User: The target is the PedN-like acyl carrier protein from Profftella.

Target sequence: MTKNNIFNVIKKNILDTLPKISPHIISYEKKLVDLGANSVDRIEIIIMSMKDLNIKIPLLNFSKVSTIEDLINVFFAKLN

Starting nanobody, numbered sequentially: EVQLVESGGGLVQAGGSLRLSCVASGISVEDSGLAWYRQPPGNERDWVATIFDKDTLYADSVKGRFTVSRDNAKNTLYLQMNSLEPEDTATYYCWDYFNKIWGQGTLVTVSS

Predicted starting complex, target first:
């Protein structure tokens, strides 16, 4: 599983959770809070991304996630 | 078809306790991501608690007072509510993250 494949899963789930967001503003360096995601939206994006990647990671491991790249790195470490 | 049915709401005095149930069909509560939300009268639906795999998360307003759990044999999600306050008055809903399905809700009224 590549980081770009993980990114595309996260991007799909961001768009599903925050449907008003334009797809092209979603990038590795973007913070979820800057896309308008509150803490509840973050929980949903994380849970749906774990479902789509078919993995389970303790939710505490996401406590320091800020950017989409941070989120990718948590998933990447589990998948590789 | 996925269905979620809440029950256990009612009238309770402040300081009291109540346990809500959410019976699921069409999914396994053990294998799903599930949450409790509440909608106070005249307000938006607020997140209360989430259970996913072995993890539970709580809104700050309910930490230490509410406990989410599940009974896999009954395919049921629970919300144990202790030390209830009038501000906990709301319709309580369960939510399935995977199918994006709400239950119909159960009303909790906390009197002073």
């Amino acid at each position: 599983m590549t980081k770009n494949n993980i990114f595309n899963v996260i991007k799909k789930n961001i768009l599903d959770t925050l449907p008003k967001i334009s797809p092209h503003i979603i990038s590795y360096e973007k913070k979820l809070v800057d896309l308008g995601a509150n803490s509840v939206d973050r929980i949903e994006i994380i849970i749906m991304s774990m479902k789509d990647l078919n993995i389970k990671i303790p939710l505490l491991n996401f406590s320091k996630v800020s950017t989409i790249e941070d989120l990718i790195n948590v998933f990447f470490a589990k998948l590789n | 078809e996925v269905q979620l049915v809440e029950s256990g709401g009612g009238l309770v005095q402040a300081g009291g306790s109540l346990r809500l149930s959410c019976v699921a069909s069409g999914i396994s509560v053990e294998d799903s991501g599930l949450a409790w939300y509440r909608q106070p009268p005249g307000n938006e639906r607020d997140w209360v608690a989430t259970i996913f795999d072995k993890d539970t998360l709580y809104a700050d307003s309910v930490k230490g007072r509410f406990t989410v759990s599940r009974d896999n044999a009954k395919n049921t999600l629970y919300l144990q509510m202790n030390s209830l306050e009038p501000e906990d008055t709301a319709t309580y809903y369960c939510w399935d993250y995977f199918n994006k399905i709400w239950g119909q809700g159960t009303l909790v009224t906390v009197s002073s």

All structures and binding effects here are computed rather than measured.

Would F98L disrupt binding to the target?

Expert: Yes, predicted binding is badly disrupted. Phe98 in the binder's CDR3 lies against target Ile47 and Lys51, whereas leucine reaches only Lys51. Binder Asp53 also stops packing against target Lys56, and binder Lys100 loses its salt bridge to target Glu44. Leucine seems too small to stand in for the ring, and the starting design remains the template.

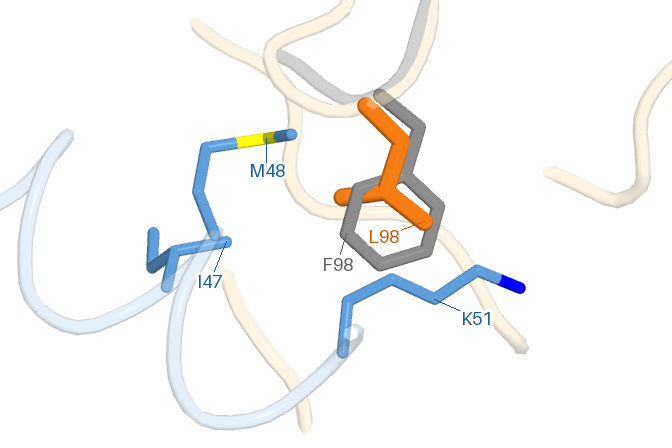
F98L, with the old side chain gray, the new one orange, and target Ile47, Met48 and Lys51 blue. Throughout, dashed lines are the polar contacts of just the one model drawn; only those that persist from model to model count as bonds in the text.

User: Briefly: D55G/L57V and binding?

Expert: The pair is predicted to impair it. In CDR2, Asp55 touches target Pro58 and Leu59 and hydrogen-bonds to the Leu59 backbone, all of which glycine gives up. Binder Leu57 spans target Ile43 and Leu59, but the shorter valine keeps only Leu59. New contacts elsewhere apparently do not compensate.

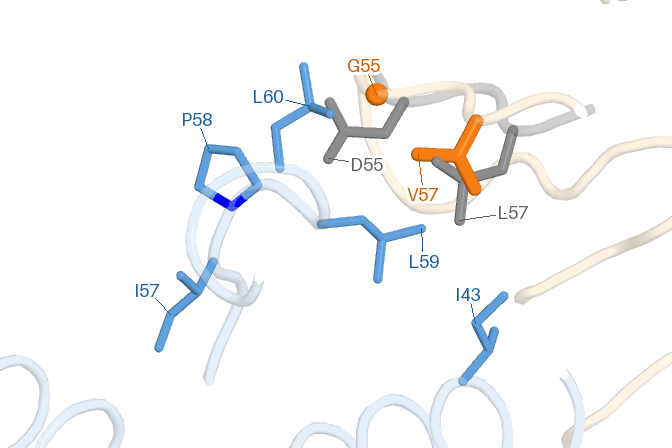
D55G/L57V beside target Ile43, Pro58 and Leu59.

User: Does L57R/Y97F make this a weaker binder?

Expert: Yes, much weaker in the prediction. Arg57 keeps target Ile43 but loses Leu59, bringing a charge to a greasy patch. Binder Tyr97 rests on target Glu44 and Ile47, while phenylalanine retains only Glu44. Either replacement could be responsible.

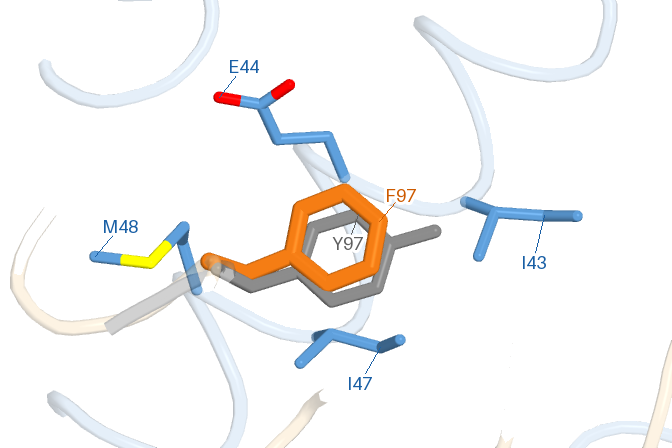
Y97F near target Glu44, Ile47 and Met48.

User: I'm worried L57Y/F98A might wreck binding. Should I be?

Expert: Yes, binding is predicted to worsen sharply. The variant has no reliable placement on the target, so its contacts are unknown. Alanine removes the ring that covers target Ile47 and Lys51, and tyrosine may crowd the space by target Ile43 and Leu59.

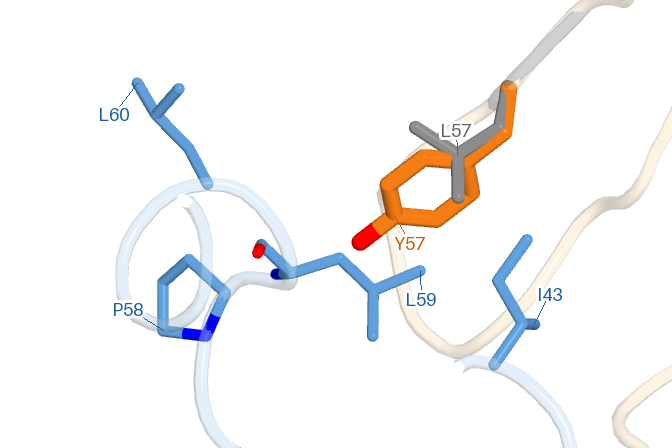
L57Y laid onto the template's pose, near target Ile43 and Leu59.

User: What's the likely effect of L57F/Y97F?

Expert: A large predicted loss in binding. Both phenylalanines keep the old target partners: Ile43 and Leu59 for position 57, Glu44 and Ile47 for 97. Target Glu44 gains a hydrogen bond from binder Tyr37 and loses its salt bridge with binder Lys100. These modest shifts do not explain so large a drop.

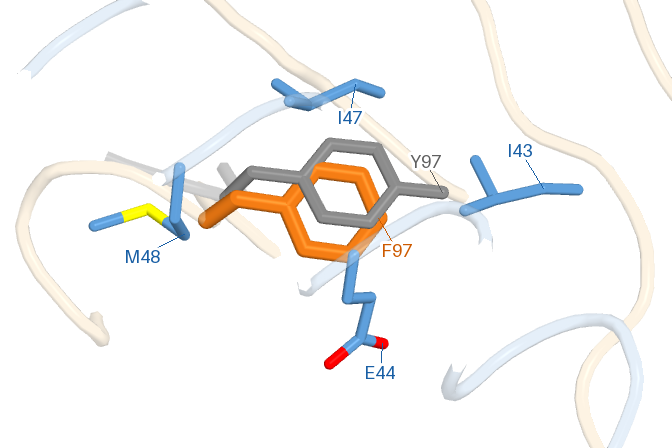
Y97F among target Ile43, Glu44 and Ile47.

User: Would Y97E/F98Q disrupt binding?

Expert: Yes, severely, according to the prediction, and no trustworthy bound arrangement emerges. Both CDR3 rings that cover target Ile47 become polar side chains, which probably suit that hydrophobic surface poorly. Binder Glu97 might also repel target Glu44.

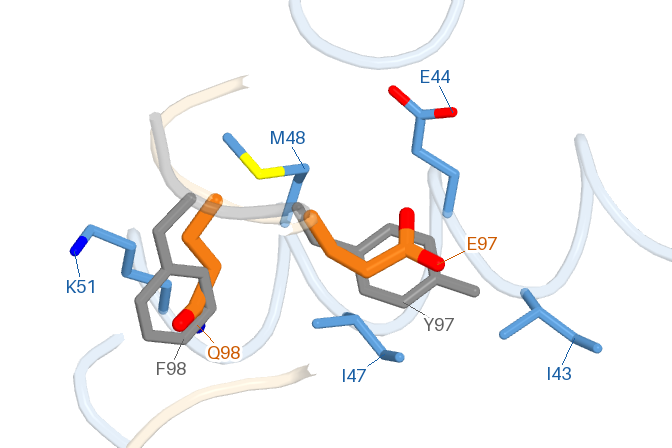
Y97E/F98Q with target Glu44, Ile47 and Lys51.

User: In short, D55I/F98S and binding?

Expert: Modelled binding is greatly impaired, and the complex is too uncertain to read contacts from. Serine is unlikely to span target Ile47 and Lys51 as Phe98 does, and an isoleucine side chain cannot hydrogen-bond to the target's Leu59 backbone. This round cannot separate the two effects.

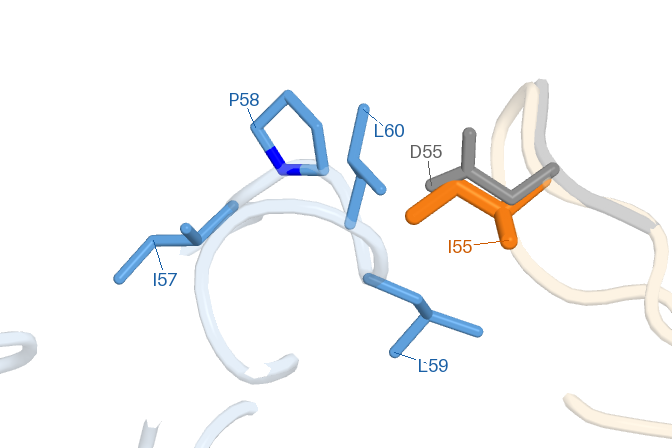
D55I laid onto the template's pose, beside target Pro58, Leu59 and Leu60.

User: I was wondering whether F52L/K100R weakens the binder.

Expert: Yes, it is expected to be far weaker. Phe52 in CDR2 nestles against target Ile47, Met50 and Leu59, and leucine loses Met50. Binder Asp53 also stops packing against target Lys56. Arg100 preserves the salt bridge to target Glu44, so the missing ring is the likelier cause, though it is not tested alone.

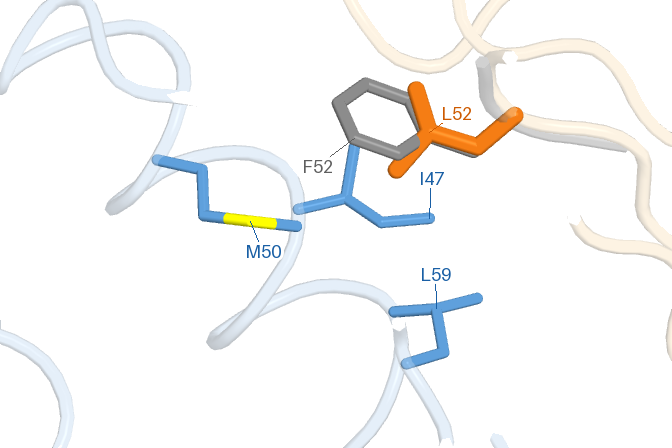
F52L facing target Ile47, Met50 and Leu59.

User: Should I worry about T50R/L57F?

Expert: Yes, predicted binding falls steeply, and the nanobody's position becomes uncertain. Binder Thr50 only grazes target Ile43 and Ile47, so a long, charged arginine may fit poorly there. The bulkier Phe57 could also disturb the fit that leucine has with target Ile43 and Leu59.

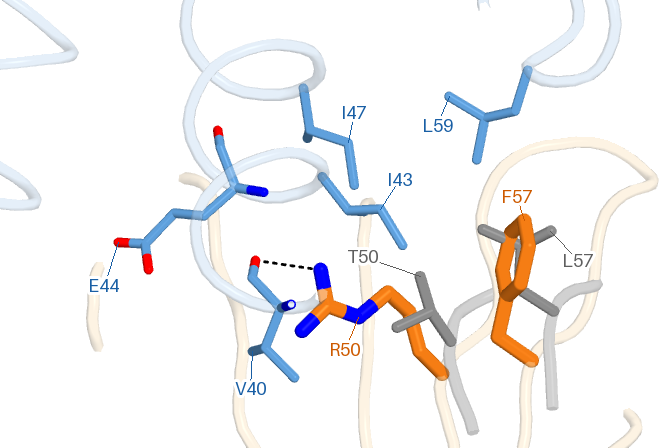
T50R/L57F near target Ile43, Ile47 and Leu59.

User: What is F52Y/T56R likely to do?

Expert: No real change in binding is predicted. Tyr52 keeps phenylalanine's contacts with target Ile47, Met50 and Leu59, suggesting that either ring can serve here. Binder position 56 makes no lasting contact before or after, while binder Asp53 stops packing against target Lys56. The starting design is still the template.

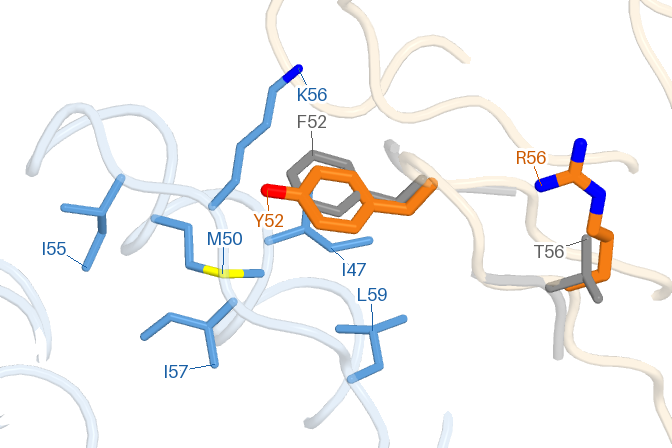
F52Y/T56R with target Ile47, Met50, Lys56 and Leu59.

User: Would F98Y disrupt binding?

Expert: No, it enhances predicted binding, and Tyr98 joins the template. The ring still lies against target Ile47 and Lys51. Binder Lys100 moves its salt bridge from target Glu44 to Asp16 and now touches target Met48. The added hydroxyl shows no hydrogen bond to the target, so the benefit may come from this rearrangement.

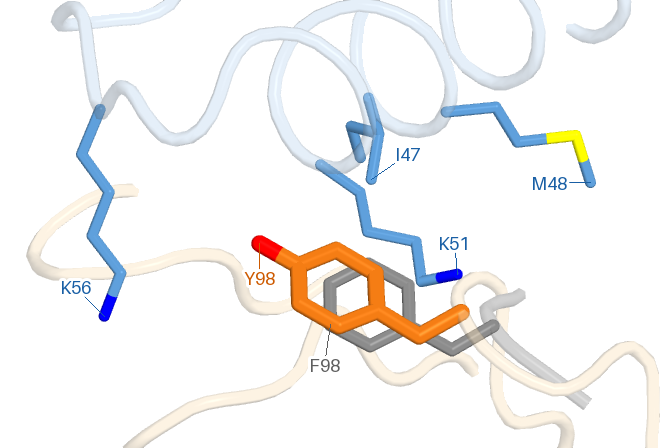
F98Y beside target Ile47, Met48 and Lys51.

User: Briefly: K54E/Y98F and binding?

Expert: It impairs computed binding. Binder position 54 has no stable target contact with either charge. Phe98 keeps target Ile47 and Lys51, but binder Lys100 leaves target Asp16 and Met48 and returns to Glu44. This reverses the previous round and points to the lost hydroxyl, although Glu54 may contribute.

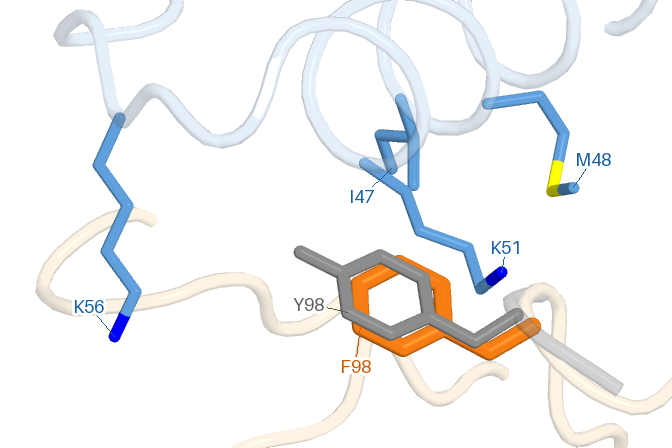
Y98F beside target Ile47, Met48 and Lys51.

User: Could you tell me if D53E/D55E makes a weaker binder?

Expert: Not weaker; it is predicted to be stronger, and both replacements enter the template. Where binder Asp53 only touches target Lys56 in the Tyr98 design, Glu53 adds a salt bridge. Glu55 keeps aspartate's packing and backbone hydrogen bond with target Leu59, adding contact with Pro58 and a hydrogen bond to the Leu60 backbone. An extra methylene plausibly helps each acid reach its partners, though neither is tested alone. The gain comes despite binder Lys100 sitting near the like-charged target Lys12.

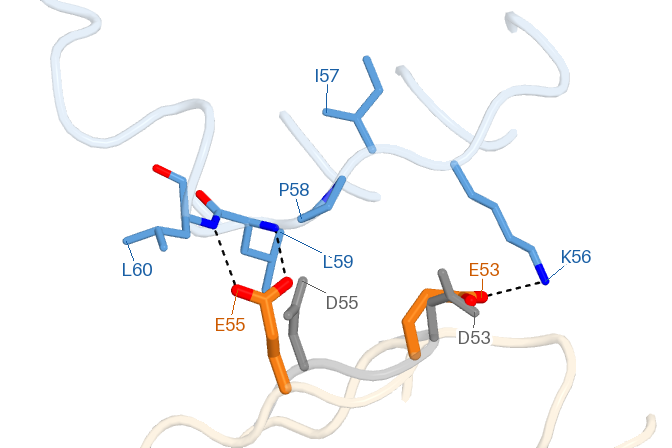
D53E/D55E along target Lys56, Pro58, Leu59 and Leu60.

User: I'm worried G33A/Y98F might hurt binding. Should I be?

Expert: Yes, binding is predicted to worsen, so the template stands. Gly33 in CDR1 scarcely reaches target Ile47, whereas alanine rests against it and binder Phe52 loses that contact. Phe98 keeps target Ile47 and Lys51. The contacts give no clear cause, but removing the hydroxyl again accompanies a loss.

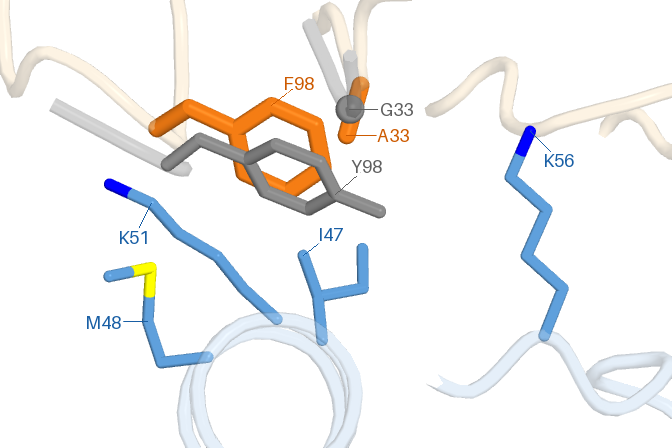
G33A/Y98F with target Ile47, Met48 and Lys51.

User: What's the likely effect of S32H/G33A?

Expert: A predicted gain in binding, and both replacements are carried forward. Ala33 again takes over target Ile47 from binder Phe52, this time with Tyr98 present. Binder Lys100 loses its contact with target Met48 but escapes the like charge of Lys12. Neither serine nor histidine at 32 holds a target contact, so alanine's methyl may be filling a small gap, though an indirect role for histidine is possible.

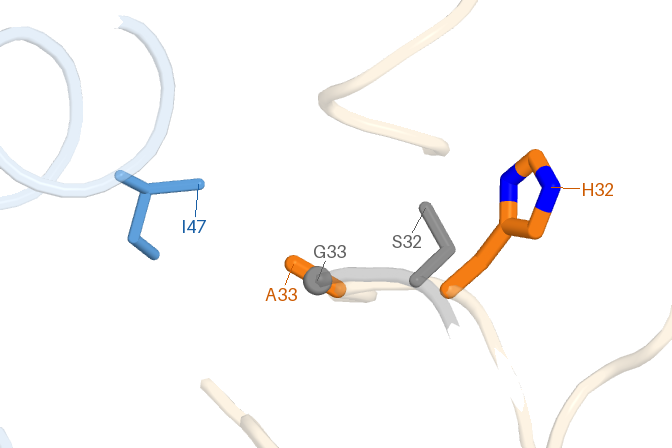
S32H/G33A near target Ile47.

User: Would T50I/F52Y disrupt binding?

Expert: Yes, modelled binding is heavily disrupted. Ile50 presses on target Ile43, which threonine only brushes, while binder Trp47 and Leu57 both lose their hold on it. Tyr52 keeps target Met50 and Leu59 but loses Lys56. Since Tyr52 is tolerated in an earlier template, crowding by isoleucine is a reasonable but unproven explanation.

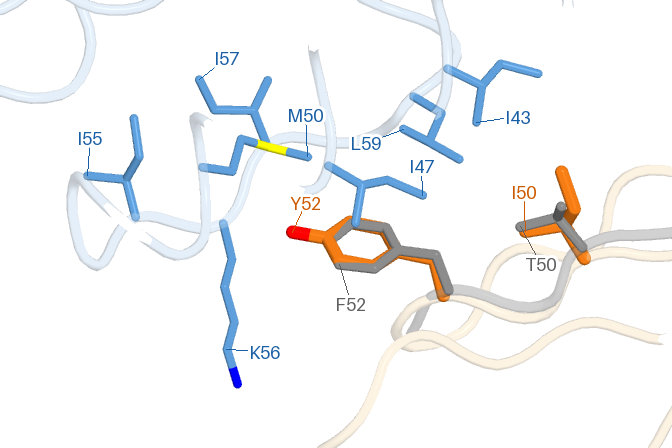
T50I/F52Y among target Ile43, Met50, Lys56 and Leu59.

User: Which design is best overall?

Expert: The one carrying S32H/G33A/D53E/D55E/F98Y, which is predicted to bind far better than the start, with a confidently modelled interface.

Final sequence: EVQLVESGGGLVQAGGSLRLSCVASGISVEDHALAWYRQPPGNERDWVATIFEKETLYADSVKGRFTVSRDNAKNTLYLQMNSLEPEDTATYYCWDYYNKIWGQGTLVTVSS

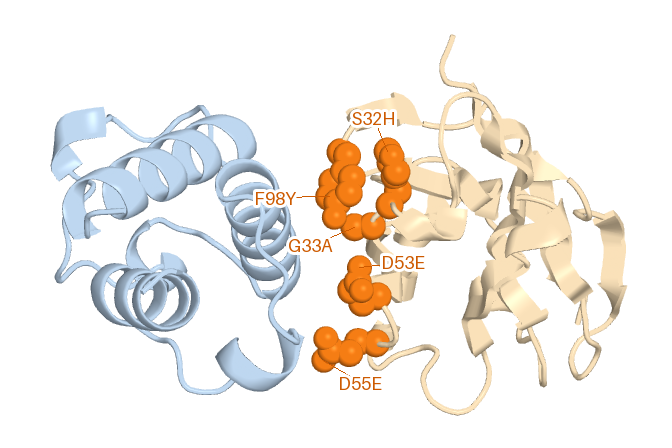
The final complex, with the target pale blue, the binder pale orange and the side chains that differ from the start as orange spheres.

User: What does this target want from a binder?

Expert: The predictions favor a closely fitted hydrophobic core. Binder Trp47 covers target Val40 and Ile43, binder Leu57 spans target Ile43 and Leu59, and an aromatic ring at binder position 52 meets target Met50, Lys56 and Leu59. Target Ile47 is covered by the binder's small Ala33, favored together with His32, and by Tyr97, which also touches target Glu44. At binder position 98, beside target Lys51, tyrosine is preferred to phenylalanine, and phenylalanine strongly to leucine.

Around that core, they favor glutamates at binder positions 53 and 55, reaching target Lys56 and the backbone of Leu59 and Leu60, while binder Lys100 pairs with target Asp16.

They disfavor designs that remove the rings at binder positions 52, 97 or 98, replace Leu57, enlarge Thr50 or drop the acid at 55. Most of those warnings come from paired replacements, so each position's share remains uncertain.